# Changes to a minibinder for a periplasmic glutamine-binding protein

The target was the periplasmic glutamine-binding protein of a glutamine ABC transporter from Pseudomonadota.

Target sequence: MISNVGVTEKRKEKYDFTTYRLGLHGFYVRTGSPIARIAEPKDIAGLRIITGAGTSQERILLEWNRRNVAQGLKPAELQYFDDDATSRIALLSGRADAELNPNASLAYEAARTGKIRRVGVVNAGWPANADVAIATRRGSGLAPALTLATNALIGSGRYGQALARWGLQSEAIARAETNPPGLPSF

Starting binder sequence: MKSKKEVQEYRDKMIERLLELAKKHGIKISKAEVAEIVDLSPMPYEILAEIFEEFLKEERKKRQ

Co-folded model of the target and the binder:
């Protein structure tokens, strides 16, 4: 959980936050897939989707499955793999239809290889927003200065260049904030 | 893609880089503070490093 840096109200008990990008999960498919987009719960109905156990993307898929089943649709089959090589083979061969994992994990590979492509995004905090932030100890006084620095980089264009080097242009924010409203504790 | 050892090495190298940047700019920050910043941040760490360097530059100006 420490590696998940989304702003939450519970974490504000120990940390101050400076936001610096969107926290997106991406739906990726093999490049030759007939799937054009995944934008809402019904779009995953009946698909075989690679994800990670105990993750926010799993929680989102399980809730989307619950909503789909309530509407008479077939749930997606969630698939889990112990290593990235095996999951990649499953995605590229068509044994799995899609993958939902952090966009930062897949965007660079998609751009470099052309073997996978993104067909949708969902905020990691869906249905709320959970921006990626730098966490510093409360009382350190660092967060306002980090926010100013982030906004200076946004204004200079260096921020956009850094995101582009990693294929993260879609995760850009227009303005960094200190301690914006976060996800409820739970 | 990445082993646990490779992830650990990437983390450790980023911590060292940020400490060297602080030293270069004459700003005191503990290794424990830097490690916590890195550990609470998702990869890629390079975006964090750009922000951190700009922060150090601004802190140096305040001391002058």
């Amino acid at each position: 959980m420490i590696s998940n840096v989304g702003v939450t109200e519970k974490r504000k008990e120990k940390y101050d936050f400076t936001t610096y990008r969107l926290g997106l999960h991406g739906f990726y498919v093999r490049t030759g897939s007939p799937i054009a987009r995944i934008a809402e719960p019904k779009d995953i109905a009946g698909l075989r989707i690679i994800t990670g156990a105990g993750t926010s993307q799993e929680r989102i898929l399980l809730e989307w499955n619950r909503r789909n089943v309530a509407q008479g649709l077939k749930p997606a089959e969630l698939q889990y793999f112990d290593d990235d090589a095996t999951s990649r083979i499953a995605l590229l061969s068509g044994r799995a239809d899609a993958e939902l994992n952090p966009n930062a994990s897949l965007a660079y590979e998609a751009a470099r290889t052309g073997k996978i492509r993104r067909v949708g995004v969902v905020n990691a905090g869906w249905p709320a927003n959970a921006d990626v932030a730098i966490a510093t100890r409360r009382g350190s006084g660092l967060a306002p200065a980090l926010t100013l620095a982030t906004n200076a980089l946004i204004g200079s264009g260096r921020y956009g260049q850094a995101l582009a080097r990693w294929g993260l242009q879609s995760e850009a924010i227009a303005r960094a904030e200190t301690n914006p409203p976060g996800l409820p504790s739970f | 893609m990445k082993s646990k050892k490779e992830v650990q090495e990437y983390r450790d190298k980023m911590i060292e880089r940020l400490l060297e940047l602080a030293k270069k700019h004459g700003i005191k920050i503990s290794k424990a503070e830097v490690a916590e910043i890195v550990d609470l941040s998702p990869m890629p760490y390079e975006i964090l490093a750009e922000i951190f360097e700009e922060f150090l530059k601004e802190e140096r100006k305040k001391r002058q």

All structures and binding effects described here were computed, and none was measured.

## The binder's central loop

The first candidate combined S41→K and P44→Y and was expected to be a much weaker binder than the starting design. In the loop before helix 3, S41 had only grazed target V5 and Y20, while P44 had rested against target W166 and L168. The model could not place the candidate reliably. The loop may not accommodate longer side chains or the loss of proline's rigidity, but the two changes could not be separated.

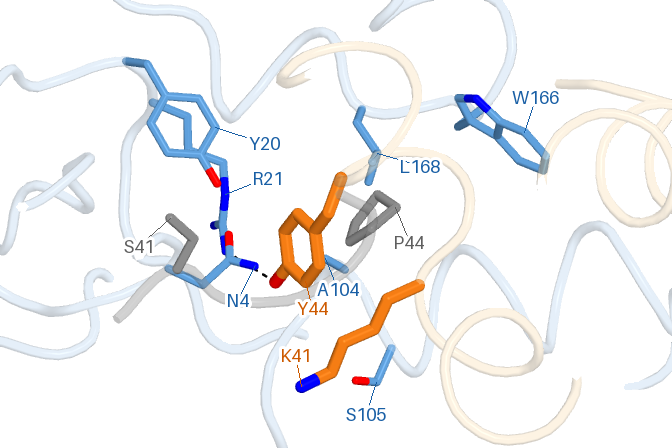
S41→K and P44→Y near target Y20, W166 and L168, with old side chains in gray, new ones in orange and target residues in blue. Dashes in these pictures mark polar contacts in a single prediction; the text follows the consensus of the predictions, so the two can differ.

## Helix 3 and the target's helical surface

E54→M left predicted affinity about the same. Methionine kept the glutamate's contacts with target A149, A152 and L153 but gave up its salt bridge to target R158. A better match to the nonpolar surface may have offset the lost charge pair. The starting sequence remained the working design.

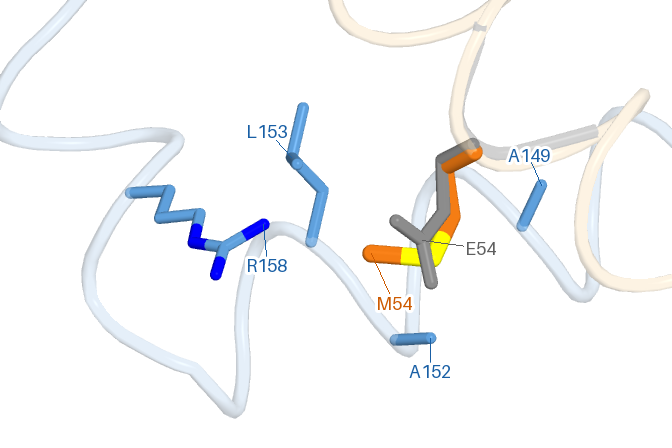
E54→M beside target A149, A152, L153 and R158.

Together, P42→M and I51→E were expected to reduce affinity sharply. Binder P42 had touched target V132, and I51 had sat among target Y20, I134, T150 and L153. No dependable complex emerged. Burying a carboxylate in such a nonpolar site is usually costly, although removing the loop proline could also have mattered.

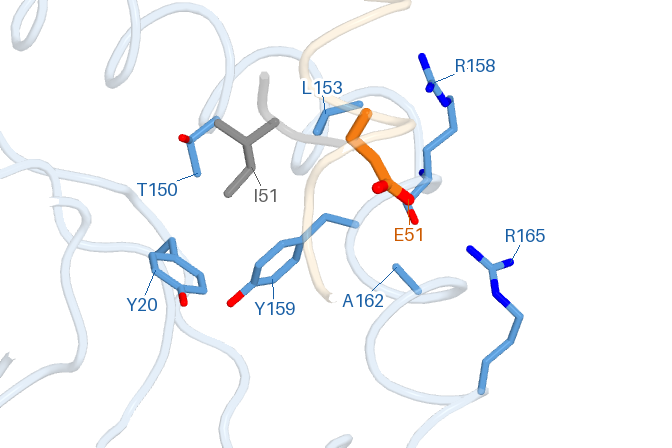
I51→E laid onto the earlier design's pose, near target Y20, T150 and L153.

The candidate with E33→L and I51→V was a poorer predicted binder. In helix 2, L33 reached target L142, where the glutamate had made no steady contact. The smaller V51 kept target I134 and L153 but lost Y20 and T150, and binder E36 lost its hydrogen bond to target Y15. Valine may have underfilled the site.

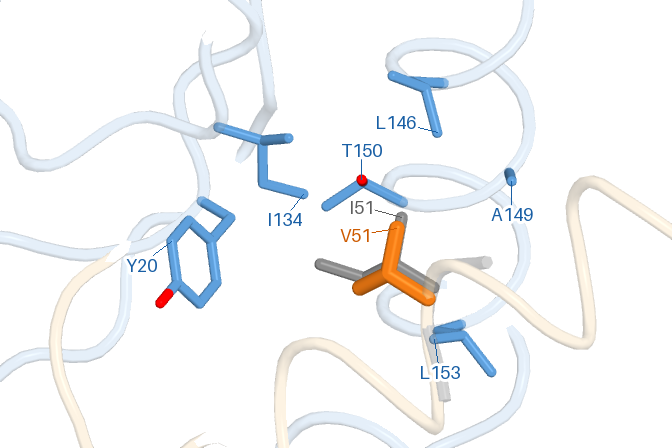
I51→V among target Y20, I134, T150 and L153.

E54→D with E59→D was expected to give a far weaker binder. Binder E59 had only brushed target A145, whereas E54 had lain across target A149, A152 and L153 and paired with R158. The candidate's position on the target was uncertain. Aspartate has a shorter reach and favors helices less than glutamate, and either property could have contributed.

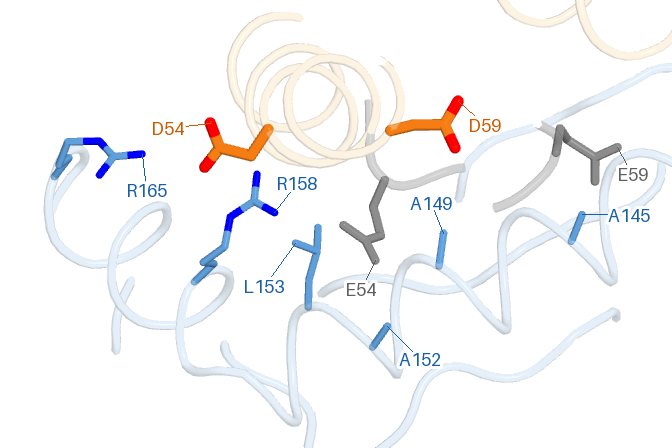
E54→D and E59→D laid onto the earlier design's pose, near target A145, A149, L153 and R158.

A large reduction in affinity was also predicted for E33→N with F55→I. Binder E33 had lacked a steady partner, but the F55 ring had covered target L142, A145 and L146. No trustworthy arrangement was found for the candidate. Loss of that broad hydrophobic cover seemed the likelier cause, though it was not tested alone.

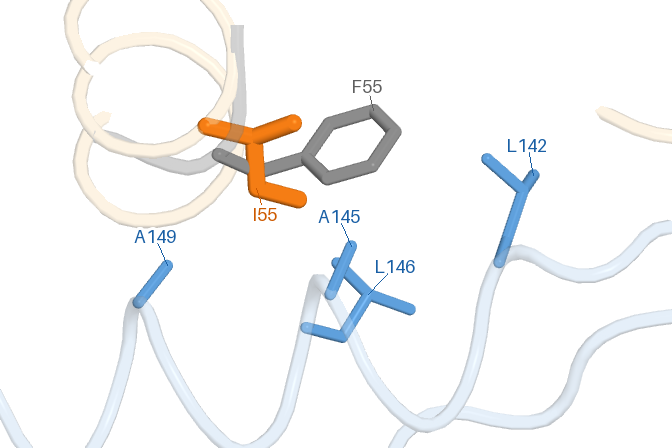
F55→I beside target L142, A145, L146 and A149.

## Around target Y20 and I134

L48→I and K62→R made a much poorer predicted binder. I48 retained the leucine's contact with target I134 and added Y20, while neither side chain at binder position 62 engaged the target. These contacts did not explain the result. Isoleucine's branch near the backbone might have fitted helix 3 less well.

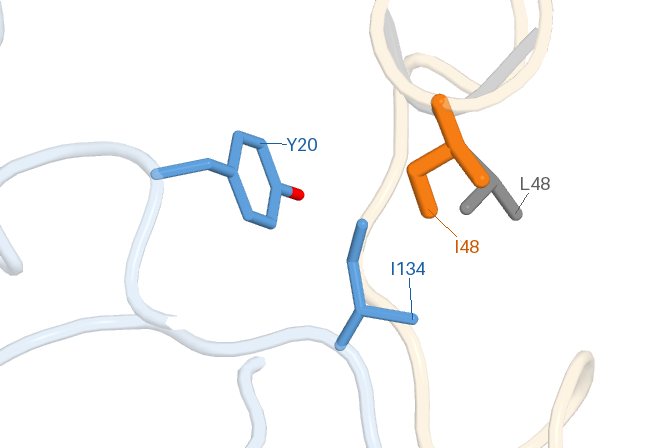
L48→I next to target Y20 and I134.

S41→T was not expected to alter affinity appreciably. With its extra methyl group, threonine settled against target Y20 and I134, where serine had made only glancing contacts. Binder P42 also gained a contact with target S3 and a backbone hydrogen bond to Y20. These additions brought no predicted benefit, and the change was not kept.

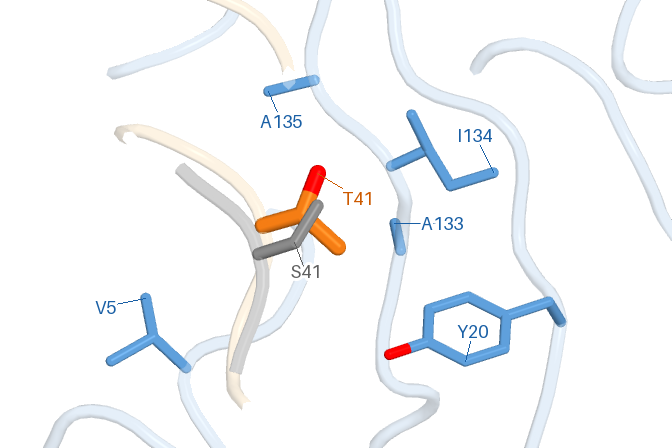
S41→T near target V5, Y20 and I134.

## Helix 1

Y10→E was expected to enhance affinity, and this candidate became the working design. Neither tyrosine nor glutamate at this binder position touched the target consistently. The new contact appeared elsewhere, between binder I47 and target A162. The effect was presumably indirect, perhaps through a shift in how the binder's helices sat together.

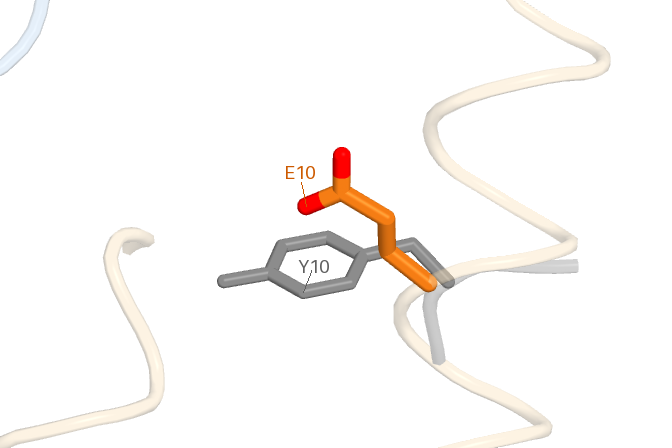
Y10→E, with no target residue close enough to be drawn.

## Along helix 3 and its neighbors

Adding E54→M and E58→L produced a better predicted binder, and both were carried into the working design alongside Y10→E. M54 lay against target A149, A152 and L153, without the salt bridge to R158. L58 reached target L148 and A149, where glutamate had found no steady partner. Binder E50 also picked up target L153 as I51 lost it. Because E54→M alone had been neutral earlier, the gain probably came from L58 or from the pair forming a continuous hydrophobic strip.

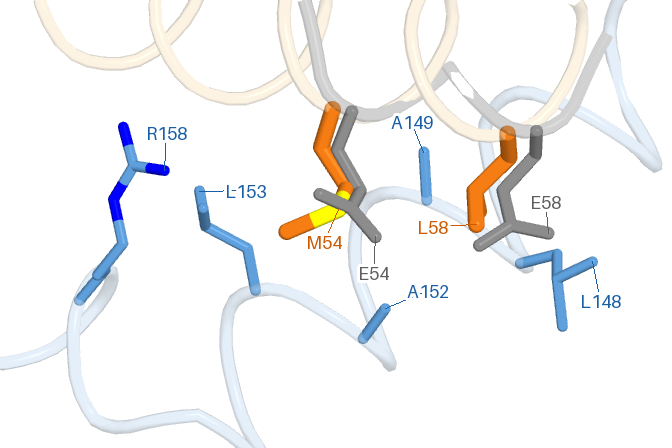
E54→M and E58→L along target L148, A149, A152, L153 and R158.

The next candidate, I51→F with L58→Y, was expected to bind far more weakly than this working design. Binder I51 had been nestled against target Y20, I134 and T150, and L58 against L148 and A149. With both aromatic rings present, the model found no convincing way to seat the binder. Either ring may have been too bulky for its site.

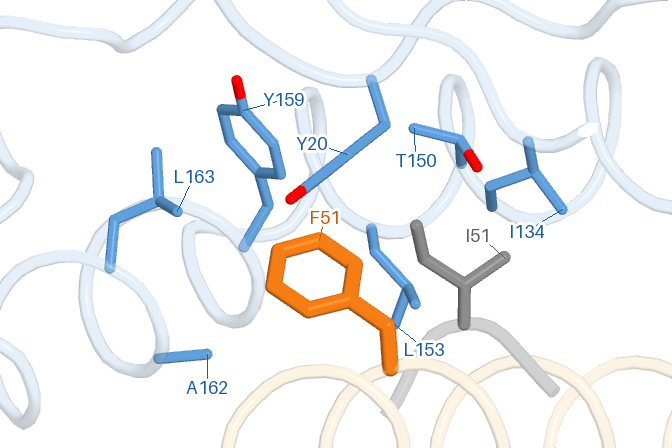
I51→F among target Y20, I134, T150 and L153.

For E33→K with I51→L, the prediction was a steep reduction in affinity. K33 merely skimmed target S140 and L142, much as glutamate had skimmed L142. L51 held on to target I134 but lost Y20 and T150. Binder P42 and M43 gained contacts, while I37 lost target T136, I47 lost Y20, and the hydrogen bond from E36 to target Y15 disappeared. Since leucine matches isoleucine in size, the rearrangement suggested that shape mattered at position 51, although K33 could have shared responsibility.

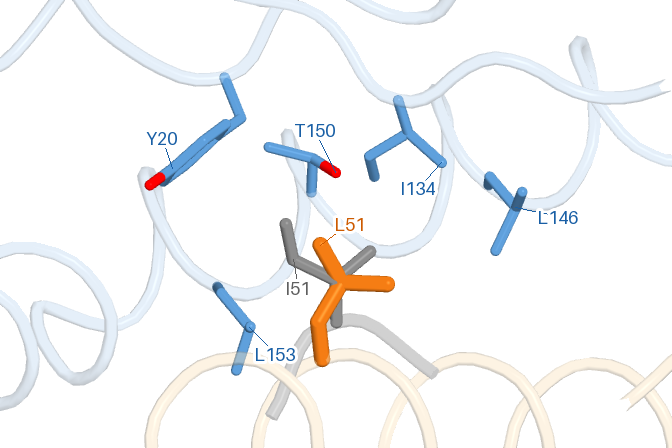
I51→L near target Y20, I134 and T150.

The charge reversal E50→R gave a comparable predicted binder and was not adopted. Glutamate had formed salt bridges with target R158 and R165. Arginine lost both and put a positive charge near R165, yet kept the contact with target L153. The salt bridges apparently contributed little, perhaps because water competes well for such charges.

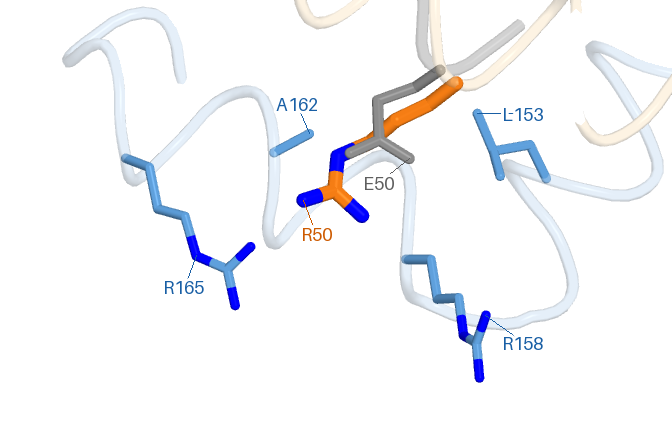
E50→R near target L153, R158 and R165.

I47→E was expected to reduce affinity greatly. Isoleucine had made nonpolar contacts with target Y20, A162 and L163. Glutamate kept A162 and formed hydrogen bonds to target Y20 and W166, but lost L163. Farther away, binder E36 came off target Y15, and M1 lost a backbone hydrogen bond to target D84. The new hydrogen bonds probably could not repay the cost of placing a charge in a hydrophobic site.

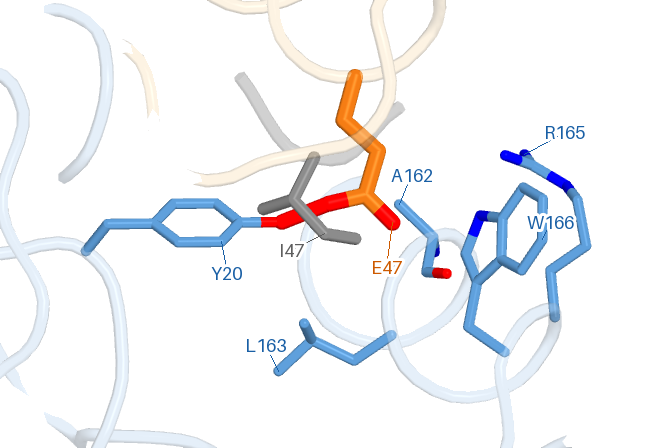
I47→E among target Y20, A162, L163 and W166.

Predicted affinity hardly moved with K57→L, so the working design stood. Neither lysine nor leucine made steady contact with the target, and the backbone hydrogen bond from binder M1 to target D84 vanished without evident cost. A hydrophobic side chain seemed to have nothing to cover here.

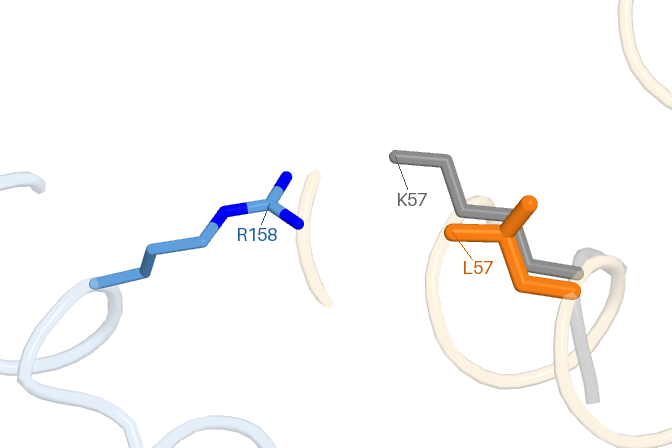
K57→L near target R158.

S41→T with K57→E was expected to bind about as well as the working design, and neither change was kept. T41 pressed against target Y20, which serine had only grazed, and E57 formed a salt bridge to target R158 where lysine had had no steady partner. Once more, a charge pair with this arginine appeared to matter little.

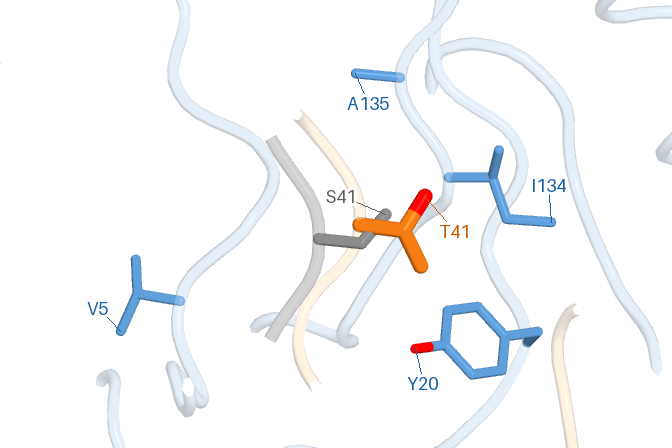
S41→T beside target V5, Y20, I134 and A135.

## What this target wants from a binder

The best design carried Y10→E, E54→M and E58→L. It was expected to be a stronger binder than the start, and its interface was modelled with confidence.

Final binder sequence: MKSKKEVQEERDKMIERLLELAKKHGIKISKAEVAEIVDLSPMPYEILAEIFEMFLKLERKKRQ

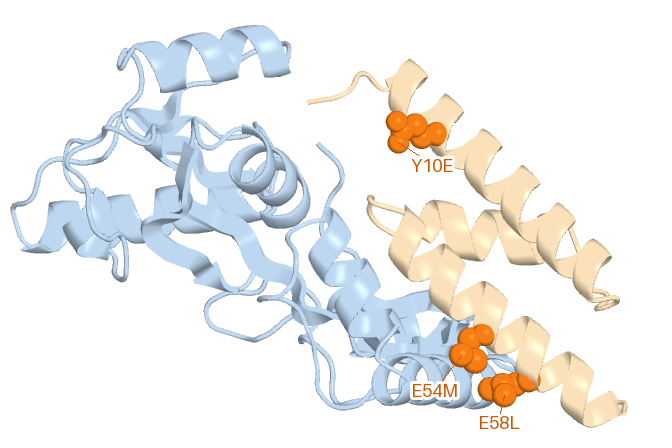
The final complex, with the target in pale blue, the binder in pale orange and side chains that differ from the start as orange spheres.

The predictions favored a well-fitted hydrophobic face on binder helix 3. The clearest case was I47, against target Y20, A162 and L163, where glutamate alone was strongly disfavored. Isoleucine also appeared to suit position 51, against target Y20, I134 and T150: every candidate that replaced it fared worse, though each carried a second change. On similarly paired evidence, the predictions favored L48 against target I134 and the F55 ring over target L142, A145 and L146. M54 and L58 extended this face across target L148, A149, A152 and L153.

Outside that helix, the favored design retained loop prolines P42 and P44, against target V132 and W166 respectively. It also kept binder E36, I37 and L40 along the target strands bearing Y15 and A135 to R137, though these were never varied. Glutamate was preferred to tyrosine at binder position 10, away from the interface.

The predictions argued against burying charge in the hydrophobic face, and more tentatively against shrinking, enlarging or reshaping its core side chains or replacing the loop prolines. They gave little reason to pursue salt bridges to target R158 and R165, or extra contacts from binder position 41.